# A minibinder against a Methanomicrobiales cytidine deaminase

The binder covered a largely helical surface of cytidine deaminase from Methanomicrobiales, where exposed methionine, leucine and isoleucine side chains lay among polar residues and neighboring loops. All structures and binding effects described here were computed, and none was tested by experiment.

Target sequence: MSRPSEGQWACALARETAKRSTCLRRHVGAVLLDRLGHVIATGYNGAPVNEDHCTTCLREELGVPQGTMYEICRSVHAEANAVIQARPWASDGTLYLATIDPKTGEVVENWPCSMCARLLVNAGVREVSMLRPDGSIATDTPHTFLGVVRRGE

Starting binder sequence: SNLYIDIMTAMFDGDYALALDYLQQYKDEGLADKEFFYEMAEFWLENFYGEEAERAYKEFLRRFLN

Computed backbone of the complex, before any changes:
């Protein structure tokens, strides 16, 4: 057995953290390392306690069946939870993400949404690393995920 | 100080009244446009549930997206 790299180790921790998720669509785990490689926070996504629907009458008025709302509502929290818990210490850190399909147990690709990317940028997180289905690790900056800002380049 | 982190921390802590106050401050300082508030509305619907969160969401809509 070989010694895992820091990235392999951090992604394995993120994968274990994802097991805490209550979301029916995706289990997302996040682990935040500082620039010295210390784990400073973990986070996972969760569904609302006791309810299988999003907020309120807008979605209920649309007649969305219970169960399907999980597919809309679930995977956004993990990186936010980790960063908020680390708050002043997240600067120059690296966020590691692992996303598991709970139906198959397999890794799926999942990058931060724009609102969570905004949080990562504002907290000073330097890099986001994501576990890929083939076991490789993809790395990018949080700025990549800030939404639809077009670069005419 | 970072108002965006303050907004998000308050929301994840379930202190929606504080989050609304920070959102107002964020708007008043010119840090957000209407597109931000549409994105925040979708984020709120996707991530925060329960009677208190729903009540605060309606107030958010009234104050920022009326």
């Amino acid at each position: 057995m070989s010694r895992p790299s820091e990235g392999q180790w951090a992604c394995a921790l993120a994968r274990e953290t994802a097991k805490r998720s209550t979301c029916l669509r995706r289990h997302v785990g996040a682990v935040l390392l500082d620039r010295l490689g210390h784990v400073i926070a973990t986070g996972y996504n969760g569904a609302p306690v006791n309810e299988d629907h999003c907020t309120t009458c807008l979605r209920e008025e649309l007649g969305v069946p219970q169960g399907t709302m999980y597919e809309i509502c679930r995977s956004v929290h993990a990186e936010a939870n980790a960063v908020i818990q680390a708050r002043p210490w997240a600067s120059d850190g690296t966020l590691y993400l692992a996303t598991i399909d709970p139906k198959t147990g397999e890794v799926v690709e999942n990058w931060p949404c724009s609102m969570c990317a905004r949080l990562l940028v504002n907290a000073g997180v330097r890099e986001v690393s994501m576990l890929r289905p083939d076991g490789s690790i993809a790395t990018d900056t949080p700025h990549t995920f800030l939404g639809v800002v077009r670069r005419g380049e | 100080s970072n108002l965006y982190i303050d907004i998000m921390t308050a929301m994840f802590d379930g202190d929606y009244a504080l989050a609304l106050d920070y959102l107002q401050q964020y708007k008043d300082e010119g840090l957000a446009d209407k597109e931000f508030f549409y994105e925040m509305a979708e984020f709120w619907l996707e991530n925060f549930y329960g009677e208190e969160a729903e009540r605060a969401y309606k107030e958010f809509l009234r104050r920022f997206l009326n």

Binder helix 1 laid Y4, I5 and M8 along the target helix bearing M115, R118, L119 and N122, while binder F12 reached target A80, N81 and I84. From binder helix 3, F36, E39, M40 and F43 gathered around target M115. Each trial mutated the template, meaning the best binder so far.

## The target M115 and I84 patches

In trial 1, I5M, F43Y and E54S left predicted binding about unchanged, and the template stayed. Binder Y43 kept the phenylalanine's contacts with target C113, M115 and C116, suggesting room for a hydroxyl. Binder M5 still met target N122 but exchanged A123 for R87 and L119, and binder S54 in helix 4 lost a marginal contact with target C54.

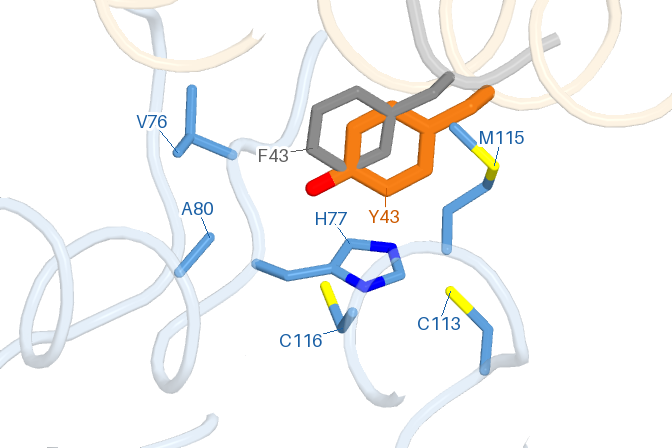
F43Y near target C113, M115 and C116, with the old side chain gray, the new one orange and target residues blue. The close-ups each come from a single predicted structure, whose polar contacts are dashed; the discussion ignores those that don't recur across predictions.

Trial 2, F12Y with F36V, was predicted to impair binding and was dropped. The binder could no longer be placed reliably. A hydroxyl beside target I84, or the loss of a ring against target M115 and R118, could have been responsible.

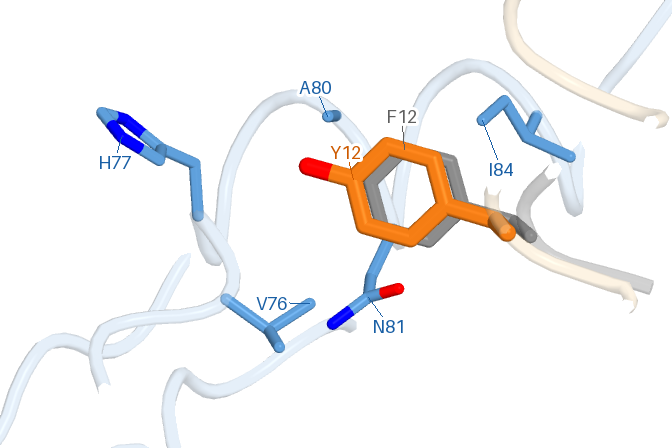
F12Y beside target A80, N81 and I84.

N2K and F43N, in trial 3, were expected to reduce affinity and were not kept. Binder K2 lost the asparagine's hydrogen bond to target N122, and the small, polar N43 reached target M115 but neither cysteine. The binder shifted, and its Y4, F36 and M40 all lost their packing against target M115.

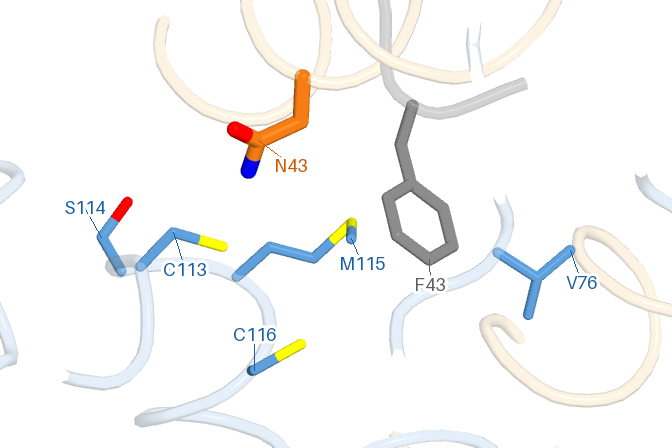
F43N beside target C113, M115 and C116.

Trial 4 paired Y4W with L45M, was predicted to impair binding and was set aside. Binder Y4 had lain against target M115, R118, L119 and N122 and hydrogen-bonded to the M115 backbone, whereas binder L45 only grazed target T55. Tryptophan may have been too bulky, but the new placement was too uncertain to tell.

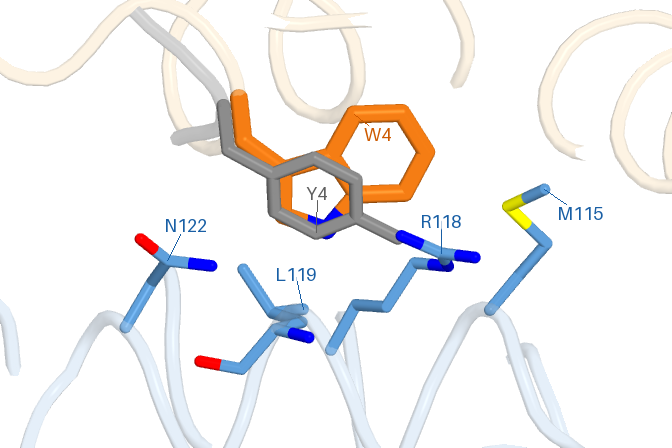
Y4W among target M115, R118, L119 and N122.

With F12W and F48Q in trial 5, expected affinity fell and the template stood. No dependable binding arrangement emerged. The larger ring may have crowded target A80, N81 and I84, though the binder also lost a loop phenylalanine that had brushed target T55.

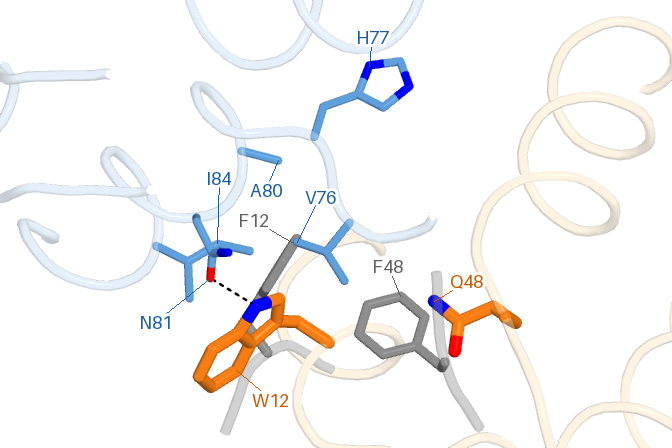
F12W and F48Q with target V76, H77, A80, N81 and I84.

Trial 6, Y4F with M8Q, was predicted to impair binding severely and was discarded. It removed the hydroxyl bonded to the target M115 backbone and put a polar amide where methionine had met target L119. With no reliable model of the complex, this trial alone could not separate the two.

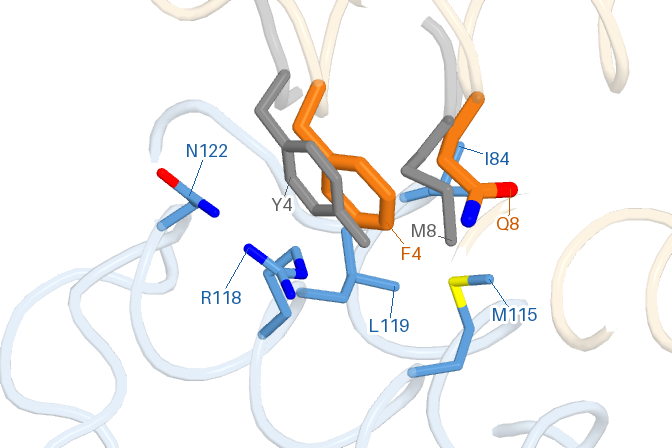
Y4F and M8Q near target M115, L119 and N122.

In trial 7, F43I and Y49H were expected to reduce affinity sharply and were dropped. The binder's position became uncertain. Branched isoleucine may have been a poor substitute for a flat ring across target C113, M115 and C116, although binder Y49, lightly touching target P48 and T55, changed too.

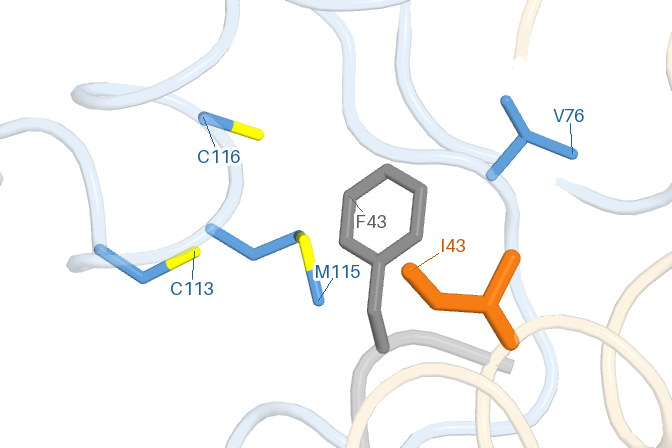
F43I near target C113, M115 and C116.

## Around target R118 and N122

Trial 8 combined N2D, Y4W and E46L, was predicted to impair binding and was not retained. It altered the binder's hydrogen-bond partners for target N122 and M115, along with a glutamate skimming target C73, R74 and V76. As in trial 4, a W4 variant had no trustworthy placement, which cast suspicion on tryptophan without isolating it.

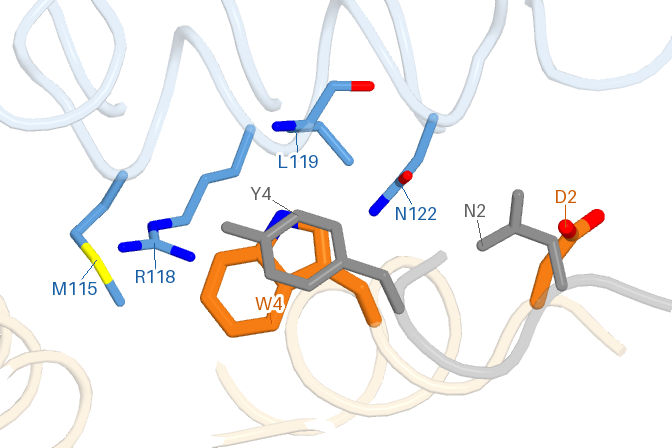
Y4W and N2D near target M115, R118 and N122.

For F36N and E39R in trial 9, the prediction was greatly impaired binding, so the template stayed. Binder F36 had rested against target M115 and R118, and binder E39 had formed a salt bridge with that arginine. Lost packing and repulsion between positive charges were plausible causes, but the new geometry was unresolved.

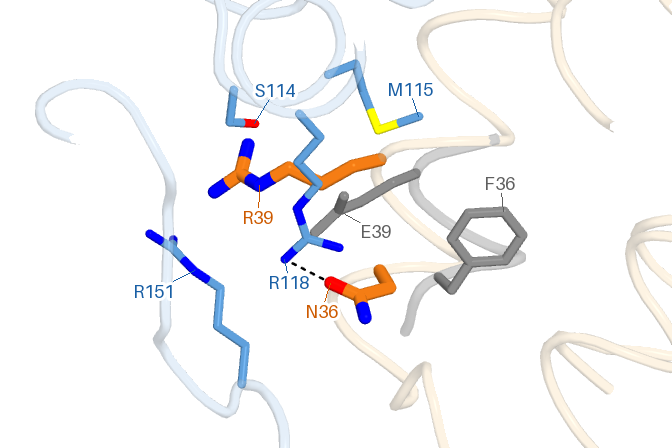
E39R and F36N near target M115 and R118.

Trial 10, Y4F with I5V, was predicted to improve binding and became the template. Binder F4 gave up the backbone hydrogen bond yet still lay against target M115, R118, L119 and N122. The shorter V5 kept target N122 and released A123, while binder M8 gained contact with target M115. The hydroxyl thus seemed dispensable, making M8Q the likelier liability in trial 6.

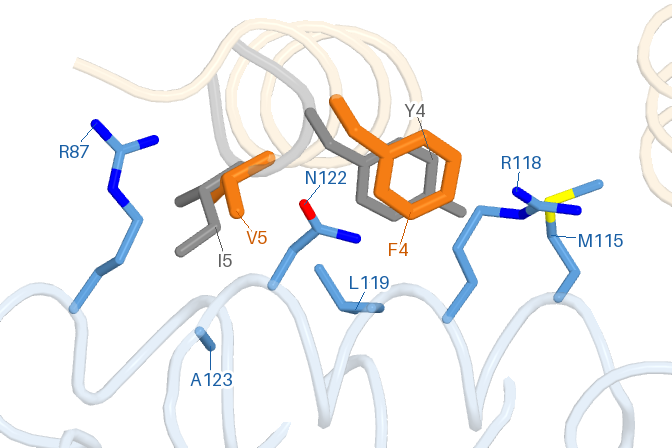
Y4F and I5V near target M115, L119, N122 and A123.

In trial 11, F12M, E39Q and G50I were expected to reduce affinity greatly and were discarded. The binder lost its ring against target A80, N81 and I84, its charge opposite target R118, and a loop glycine with no stable contact. Isoleucine might have strained that loop, but the complex was too uncertain to assign a cause.

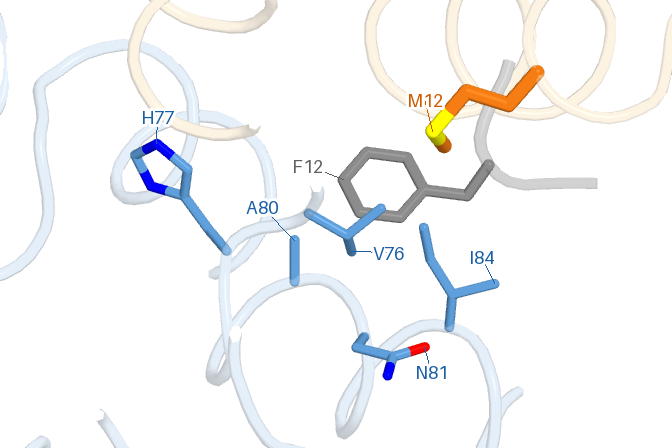
F12M near target A80, N81 and I84, with the variant laid onto the earlier design's pose.

## The hydrophobic center and its rim

D13E, Q25E and M40F, in trial 12, were expected to enhance affinity, and all were carried forward. Binder F40 met target M115 as methionine had, perhaps offering a broader, more rigid surface. Binder positions 13 and 25 had no persistent target contact before or after, so the contacts did not settle which mutation helped.

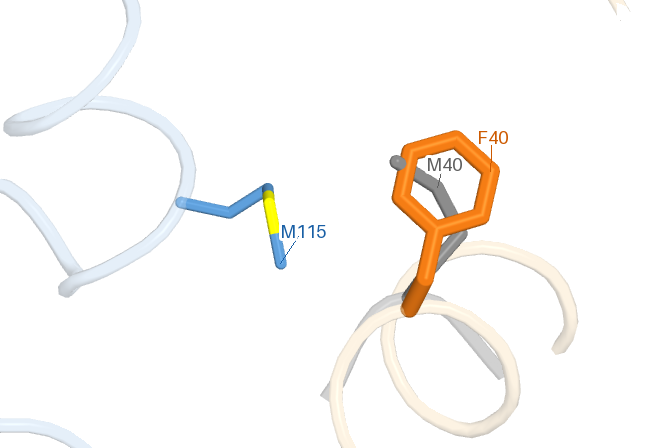
M40F beside target M115.

Trial 13, F43A with L45M, was predicted to impair binding strongly and was dropped. In this template, binder F43 lay against target M115, and binder L45 against target L58 and L62. The variant could not be positioned with confidence. Losing the ring at 43 again accompanied a setback, though L45M had also appeared in an unfavorable trial.

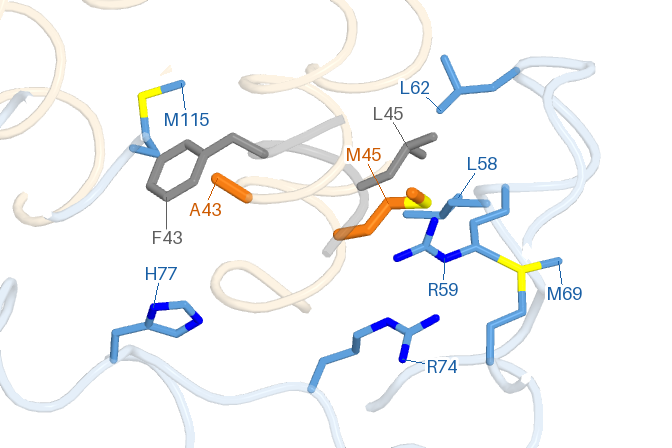
L45M and F43A with target L58, L62 and M115.

With T9M and E54F in trial 14, expected affinity fell steeply and the template stood. Binder M9 traded a hydrogen bond to target R87 for packing against I84, and binder F54 reached target L62 as well as L58. The binder shifted, separating its M8 from target M115 and its L45 from target L58, so the new contacts may have come at the expense of existing ones.

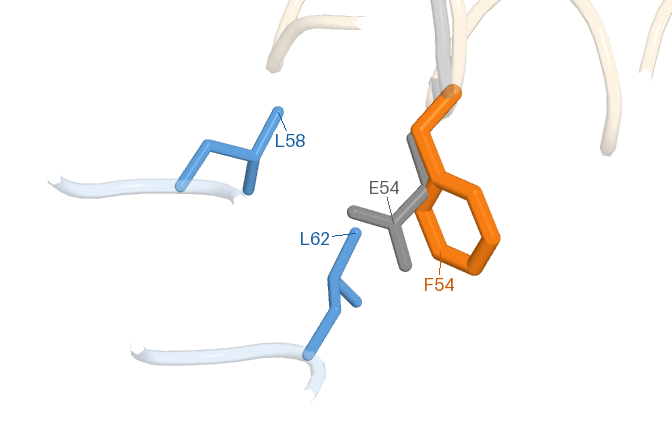
E54F beside target L58 and L62, with the old binder laid onto the new pose.

F12R, E51L and L61Y, in trial 15, were predicted to impair binding severely and were rejected. A charged arginine probably suited target A80 and I84 poorly, although no reliable arrangement emerged. In binder helix 4, E51 had made no lasting contact and L61 had only grazed target L62.

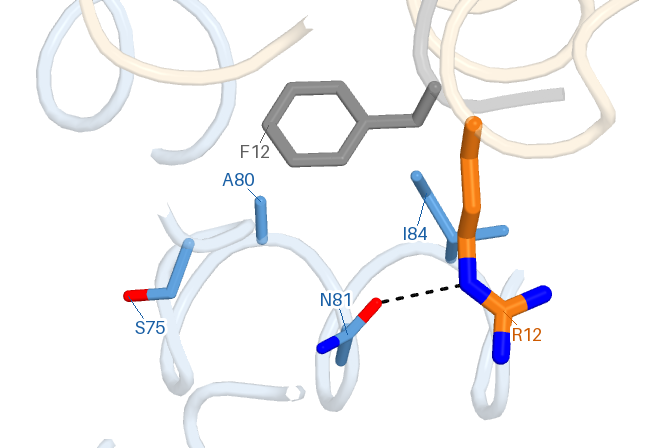
F12R near target S75, A80, N81 and I84.

Trial 16, E35Y with N66Q, was expected to reduce affinity and was not kept. Binder Y35 gained a glancing contact with target V149, while the binder's last residue had no stable partner before or after. These contacts did not explain the decline.

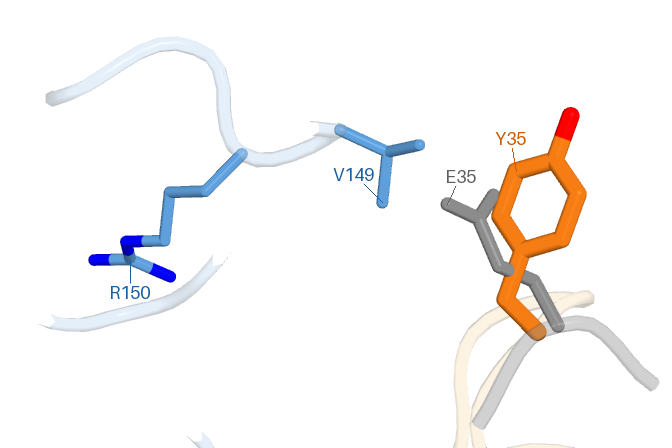
E35Y near target V149 and R150.

In trial 17, E39H, E46Y and Y49R were predicted to impair binding greatly and were dropped. Binder H39 and Y46 settled against target V149 and G152, respectively, but binder R49 gave up the tyrosine's packing against target P48 and T55 and only skimmed I72 and R74. Binder L45 and E54 also lost target L58. These losses may have outweighed the gains.

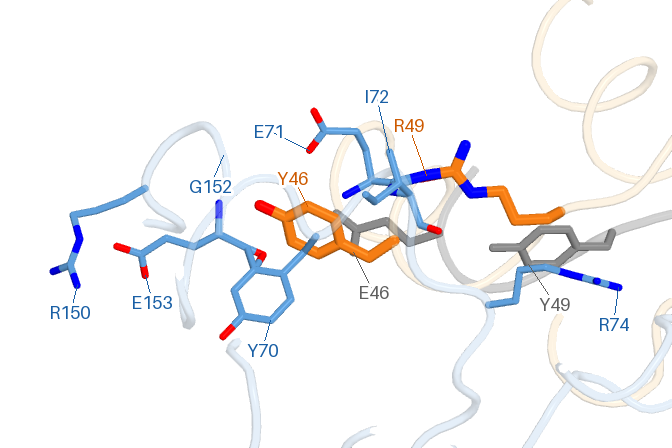
E46Y and Y49R near target I72, R74 and G152.

Trial 18, F12V with E52D, was expected to enhance affinity and became the template. Binder V12 kept target I84 and released A80 and N81, while position 52 remained without a steady partner. The binder shifted: its F43 regained target C113 and C116, and its L45 backbone hydrogen-bonded to target R74, although binder M8 lost target M115 and binder L45 and E54 lost target L58. The smaller valine may have allowed this reseating, but it was not tested alone.

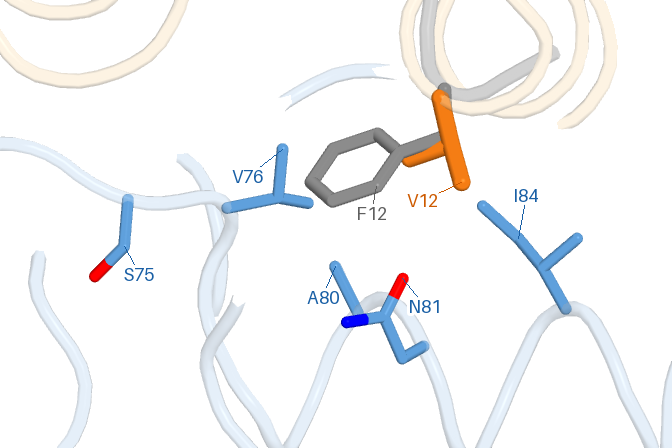
F12V near target A80, N81 and I84.

## The interface as a whole

The trial 18 design was the best overall, carrying Y4F, I5V, F12V, D13E, Q25E, M40F and E52D. It was predicted to bind far better than the starting binder, with a confidently modelled interface.

Final binder sequence: SNLFVDIMTAMVEGDYALALDYLQEYKDEGLADKEFFYEFAEFWLENFYGEDAERAYKEFLRRFLN

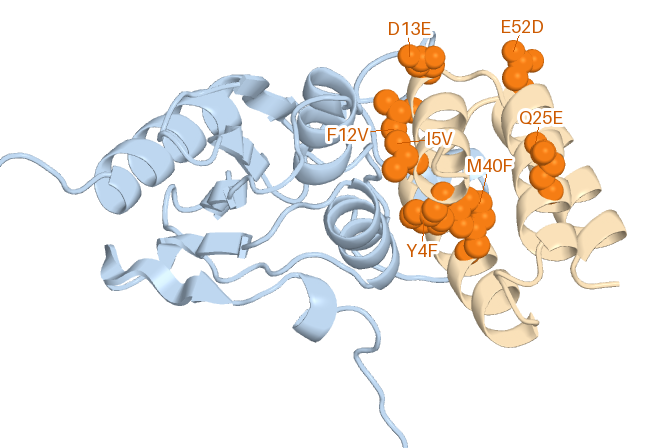
The final complex, with the target pale blue, the binder pale orange and side chains that differ from the start as orange spheres.

The predictions favored surrounding target M115 with phenylalanines at binder positions 4, 36, 40 and 43, with methionine at 8 against target L119 and compact valines at 5 and 12 against target N122 and I84. Polar contacts bordered this center in the final model: binder N2 with target N122, binder E13 with target R87, binder Y26 with target R118, and binder N47 with target H77. Binder F48 and Y49 covered the neighboring target loops.

The predictions disfavored variants with tryptophan at binder position 4, glutamine at 8, a larger ring or long side chain at 12, or no ring at 36 or 43. Each of these came with other mutations, so the individual preferences remained inferences.